The starting design is a 124-residue nanobody directed at an L,D-TPase catalytic domain-containing protein from Streptomyces. It has no well-defined position on the target, so none of its contacts can be relied on. All structures and outcomes here are computed predictions, untested in the laboratory.

Target sequence: MVPHALRTRLAPLALTAALVGGLAVTTTATAPEAQAAGGGYYLYFKKNSANPTNSRLYLMKSVPKAKDKIIAKYRAGSGNGSTNECARNKGWLPGTTTKNGKYAIEFHRTDYDGVINGYVIKLSDKRCSNGTKRTELFVHSEMKPNGKQGTIESERWDGPNDYYSNGCVKLTPGDIKDLFAKAKRYGWPTTMYVVK

Starting design: QVQLQQSGGGLVQAGGSLRLSCAASGRTDDLDYMGWFRQAPGKEREFVGGIKLFEGSITYADSVRGRFTISRDDAKATVYLQMNSLKPEDTAVYYCATNRVVDDDDDDTEYDIWGQGTQVTVSS

Residues are numbered sequentially along each chain, without an antibody numbering scheme. Every change is made in the binder, and each mutant is built from and compared with the current lead, initially the starting design.

What happens when D30E lengthens an acidic side chain in CDR1?

Prediction: The ranking is essentially unchanged, and the starting design remains the lead. Glutamate keeps the negative charge and adds a little reach, but the binder's placement is uncertain with either residue.

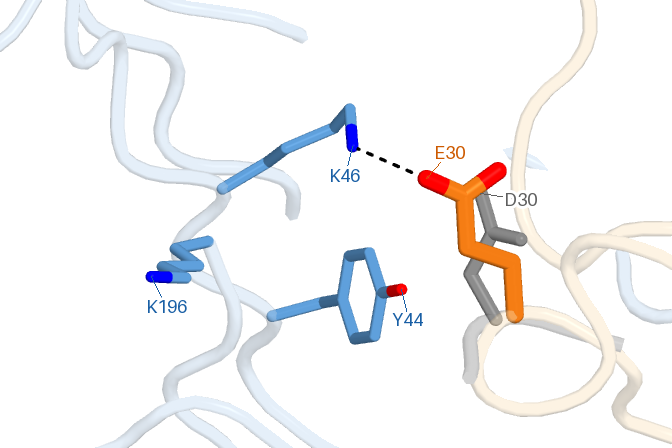
D30E near target Y44, K46 and K196, with the old side chain in gray, the new one in orange and target residues in blue. In every panel, a dashed line is a polar contact in that particular model; the text goes by what most predictions agree on, which may be fewer bonds.

How does Y33E, which trades an aromatic ring in CDR1 for an acid, compare?

Prediction: This mutant ranks lower and is dropped. Losing a broad nonpolar surface could be costly, but neither version docks clearly enough to show a cause.

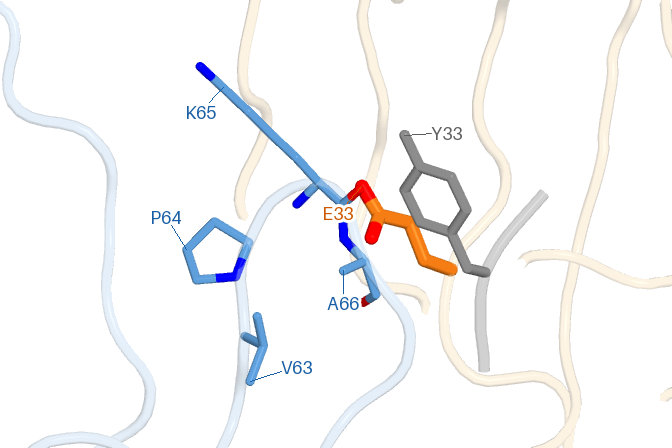
Y33E beside target V63, P64, K65 and A66.

What comes of combining K52M in CDR2 with V101Y and E110R in CDR3?

Prediction: Predicted affinity falls, so none of these is kept. Together they remove a positive charge, add a ring and reverse a negative charge. The binder still finds no settled position, and their separate effects are unknown.

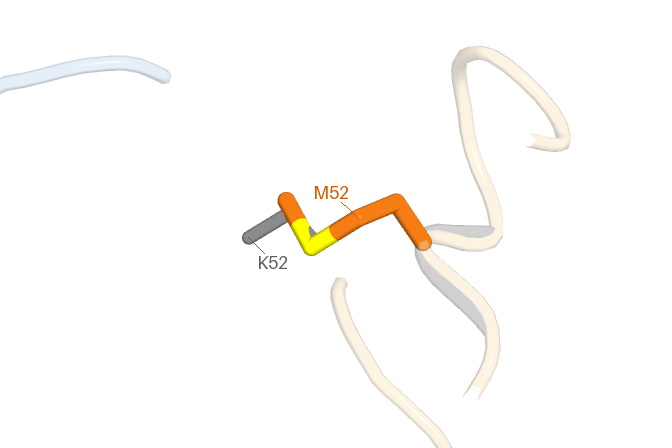
K52M, with the old binder laid onto the new pose and no target residue close enough to draw.

How does the binder fare with D30Y, an aromatic residue in place of the CDR1 acid?

Prediction: It ranks below the current lead and is discarded. Like glutamate, tyrosine at this position leaves the docking unresolved, so contacts cannot explain the result.

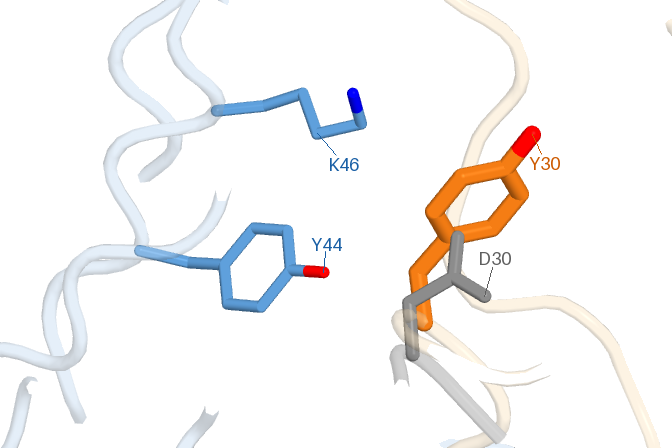
D30Y near target Y44 and K46.

What does V102T do in CDR3?

Prediction: The ranking drops, and valine stays. Threonine has a similar branched shape but replaces a methyl group with a hydroxyl. Nonpolar character may matter here, though no dependable pose supports that idea.

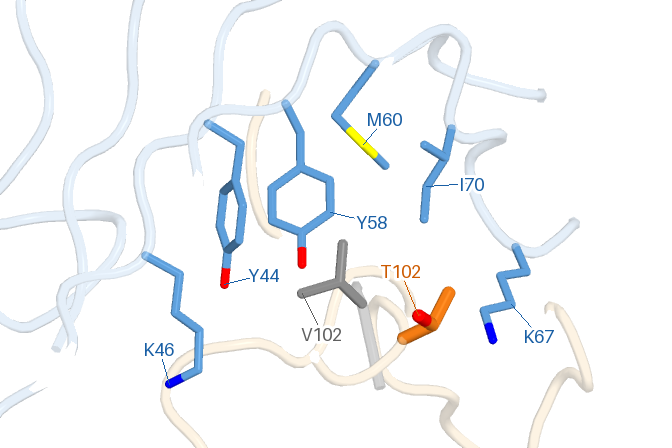
V102T among target Y44, K46, Y58, M60, K67 and I70.

What follows from D32N, which turns a CDR1 acid into its neutral amide?

Prediction: Predicted affinity rises sharply, and this mutant becomes the current lead. The binder now takes a defined position, with N32 just grazing target loop residues A66, K67 and D68. Such light contact hardly accounts for so large a gain. A plausible reading is that aspartate was repelled by target D68, whereas asparagine can sit beside it.

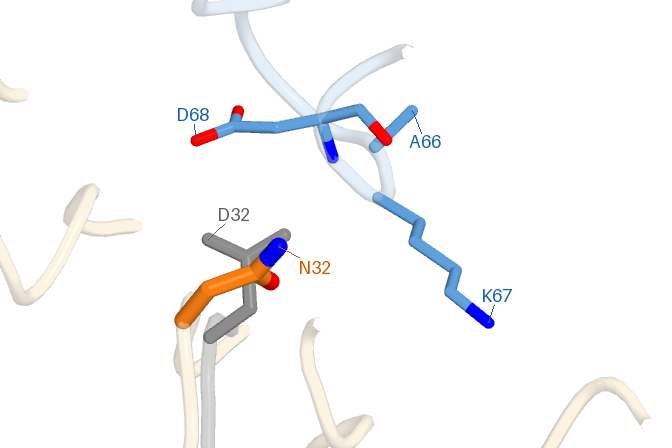
D32N beside target A66, K67 and D68.

With N32 in place, what is the effect of E55T in CDR2?

Prediction: The ranking holds roughly level, and the lead keeps E55. The glutamate hydrogen-bonds to target S62, while the shorter, neutral threonine finds no lasting partner. The binder repositions, and its D112 gains a salt bridge to target K67, which may offset the loss.

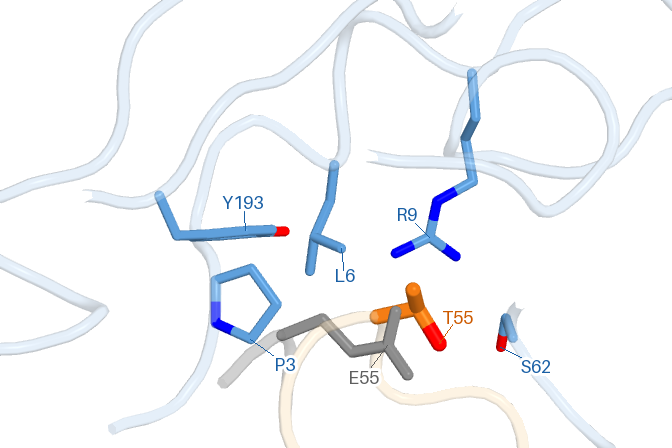
E55T with target P3, L6, R9, S62 and Y193.

Where does Y33I, a branched hydrocarbon in place of the CDR1 ring, leave the design?

Prediction: It ranks far higher and takes over as the lead. Y33 rests against target A66, whereas I33 lies against both K65 and A66. As the binder moves, its K52 meets target P64 and its D103 forms a salt bridge with target K67. A compact nonpolar side chain probably fits this loop better than a bulky ring, which also agrees with the earlier poor showing of glutamate here.

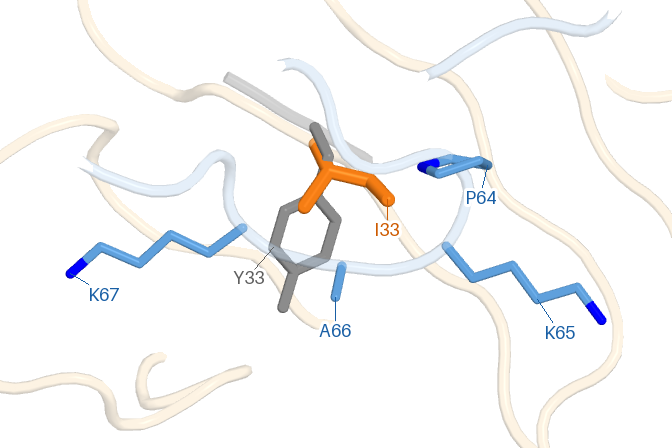
Y33I beside target P64, K65, A66 and K67.

How does the design respond when V101P puts a proline into CDR3?

Prediction: Predicted affinity falls, and the lead is unchanged. V101 leans on target Y44, while P101 sits against target M60 and I70 in an altered pose. Binder D29 gains a salt bridge to target K46, but binder K52, F54 and V102 lose their respective contacts with target P64, T98 and Y58. Binder E55 now touches target Y193 and lies close to the like charge of target D68. That repulsion and the lost packing may outweigh the gains.

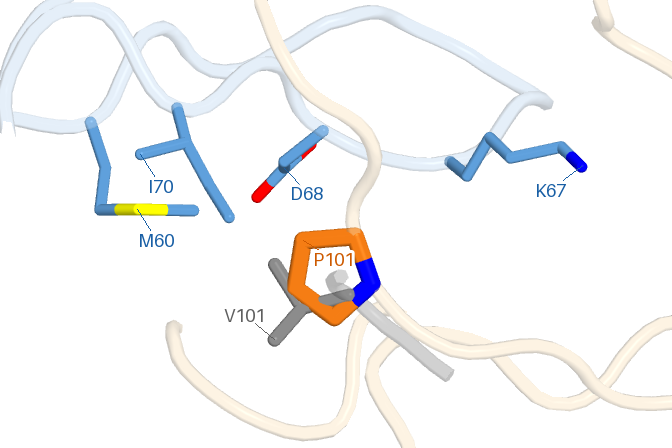
V101P near target M60, K67, D68 and I70, with the old binder laid onto the new pose.

What if V101P is made together with E55T in CDR2 and E110D in CDR3?

Prediction: The combination ranks higher, and all three changes enter the lead. P101 again leaves target Y44 for M60 and I70. T55 gives up the glutamate's hydrogen bond to target S62 and settles against target Y42 and Y193. Binder E110 hydrogen-bonds to the backbone of target K67, and D110 holds the same residue through a backbone hydrogen bond.

In the new orientation, binder I33 reaches target K67, binder K52 moves from target P64 to D68, and binder F54 moves from target T98 to M60. Binder R27 also escapes the like charge of target K46. Neither E55T nor V101P helps alone, so threonine may remove the repulsion that accompanies the proline's pose. E110D is never tried separately, and no single change can take the credit.

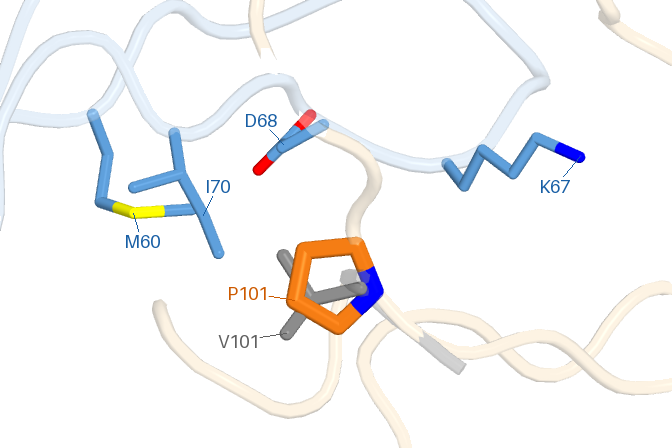
V101P in the triple mutant, near target M60, K67, D68 and I70, with the old binder laid onto the new pose.

What is the result of D103G, which removes a CDR3 side chain?

Prediction: The mutant ranks lower and is set aside. D103 only brushes target I70, and G103 makes similarly faint contact with target Y58 and K73. The larger differences lie elsewhere: binder K52, F54 and T55 lose their packing against target D68, M60 and Y42, respectively. Binder F54 turns to target T98 and Y193, and binder V102 meets target Y44. Glycine's flexibility may let CDR3 slip from a favorable arrangement.

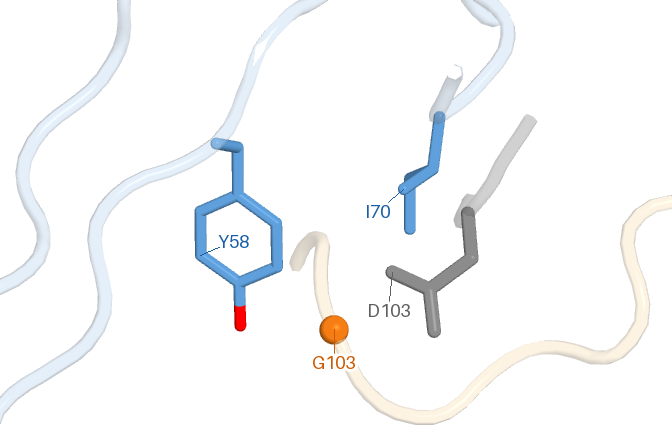
D103G near target Y58 and I70, with the old binder laid onto the new pose.

How do L53Y and F54Y in CDR2 fare alongside D103N in CDR3?

Prediction: Predicted affinity declines, and the lead stands. The changed residues keep their partners: binder position 53 skims target T98, position 54 lies against target Y42, Y44 and M60, and position 103 skims target I70. However, the backbone hydrogen bonds from binder V102 to target D68 and from binder D104 to target I70 disappear, as does D104's contact with target I71. New contacts from binder Y111 to target K65 and A66 apparently fail to compensate. Which change is responsible remains unclear.

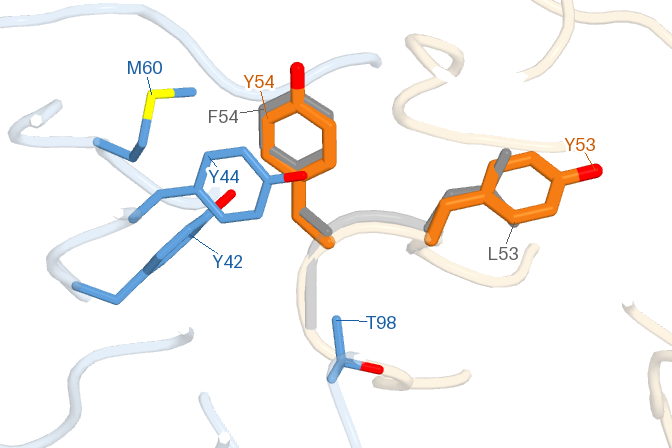
F54Y and L53Y near target Y42, Y44, M60 and T98.

What does neutralizing a CDR1 acid with D29Q do?

Prediction: The design ranks about where it did, and D29 is retained. Both aspartate and glutamine make only glancing contact with target K46, suggesting that this charge contributes little in the lead's pose.

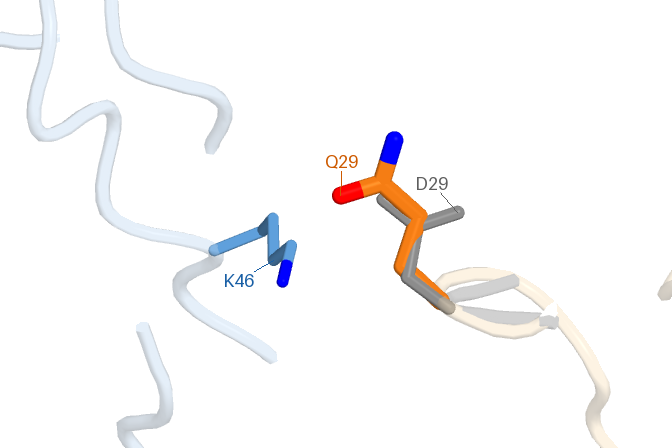
D29Q near target K46.

What happens with N32Q in CDR1 plus N99L and P101H in CDR3?

Prediction: The ranking falls steeply, and the changes are rejected. In the lead, N32 nestles against target D68 and hydrogen-bonds to its side chain and backbone. Binder N99 rests on target K67, and binder P101 on target M60 and I70. The mutant no longer has a reliable placement. A longer amide, a nonpolar leucine or the loss of proline's rigid ring could each spoil the fit, but their effects cannot be separated.

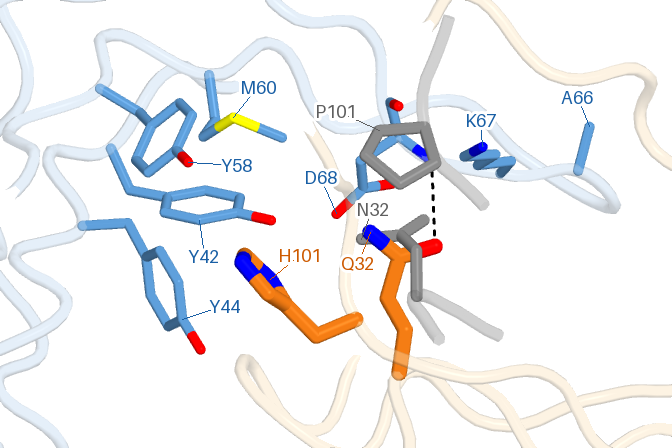
N32Q and P101H with target Y42, Y44, Y58, M60, A66, K67 and D68.

How does reversing a CDR3 charge with D104K affect the design?

Prediction: Predicted affinity rises, making this mutant the current lead. K104 preserves the aspartate's backbone pairing with target I70 and its contact with target I71. It gives up a backbone hydrogen bond to target K69 but reaches Y186 on a target helix. No new salt bridge appears, so the benefit may come from lysine's long hydrocarbon stem lying against the ring.

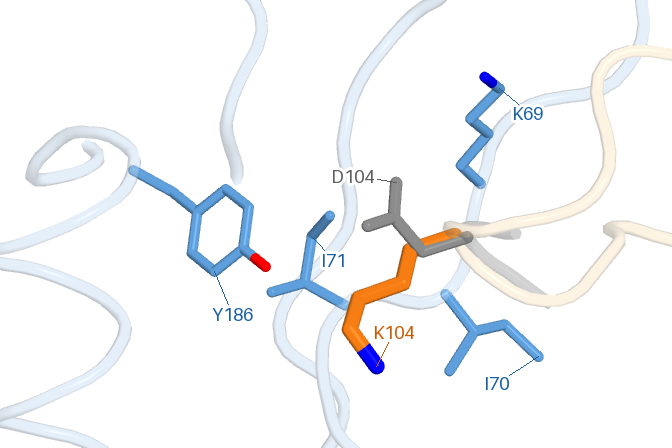
D104K beside target K69, I70, I71 and Y186.

What is the effect of shrinking a CDR2 side chain with F54V?

Prediction: This mutant ranks far lower, so F54 stays. Phenylalanine lies against target Y42, Y44 and M60. Valine keeps the tyrosines, adds target T98 and Y193, and makes a backbone hydrogen bond to T98, but loses M60. Binder I33 also lets go of target A66 and K67.

Other gains do not rescue the design: binder D29 forms a salt bridge with target K46, and binder P101 and V102 touch target D68 and K69, respectively. The large ring probably fills the space by M60 and helps keep the binder seated on the neighboring loop.

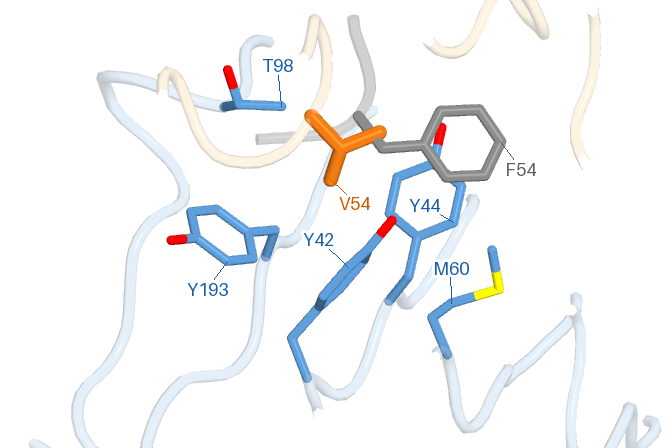
F54V among target Y42, Y44, M60, T98 and Y193.

The best design overall is the D104K lead, which carries D32N, Y33I, E55T, V101P, D104K and E110D. It ranks far above the start and has a confidently predicted interface.

Final design: QVQLQQSGGGLVQAGGSLRLSCAASGRTDDLNIMGWFRQAPGKEREFVGGIKLFTGSITYADSVRGRFTISRDDAKATVYLQMNSLKPEDTAVYYCATNRPVDKDDDDTDYDIWGQGTQVTVSS

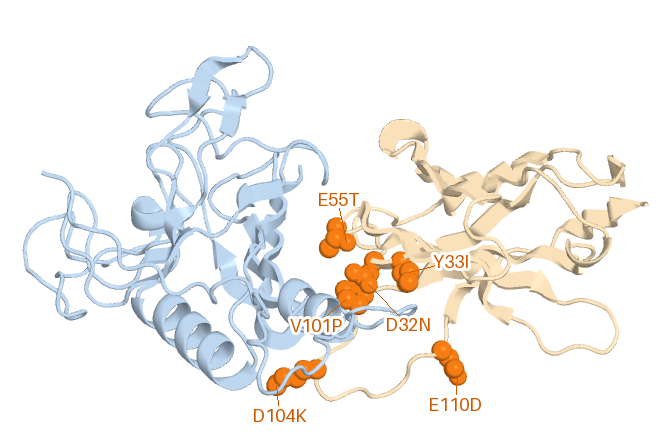
The whole final complex, with the target in pale blue, the binder in pale orange and side chains that differ from the start as orange spheres.

The predictions favor a binder that grips the target's K65 to D68 loop and covers the adjoining strands. At the loop, they favor a short neutral amide at binder position 32 and a compact hydrophobic residue at 33. Charges are matched locally, with salt bridges from binder K52, D107 and D108 to target D68, K69 and K67, respectively. Binder F47, T59 and Y111 engage target K65, while binder N99 and D110 engage target K67.

On the strands, the predictions favor phenylalanine at binder position 54 against target Y42, Y44 and M60. They also favor proline at 101 in the company of a small neutral residue at 55 and aspartate at 110. The backbone of binder V102 pairs with target D68 and I70, and that of binder K104 with target I70, while the long K104 side chain reaches target Y186.

The predictions argue against acids close to target D68, a bulky ring or an acid at binder position 33, a small side chain at 54, glycine at 103, and changes that break the CDR3 backbone pairing.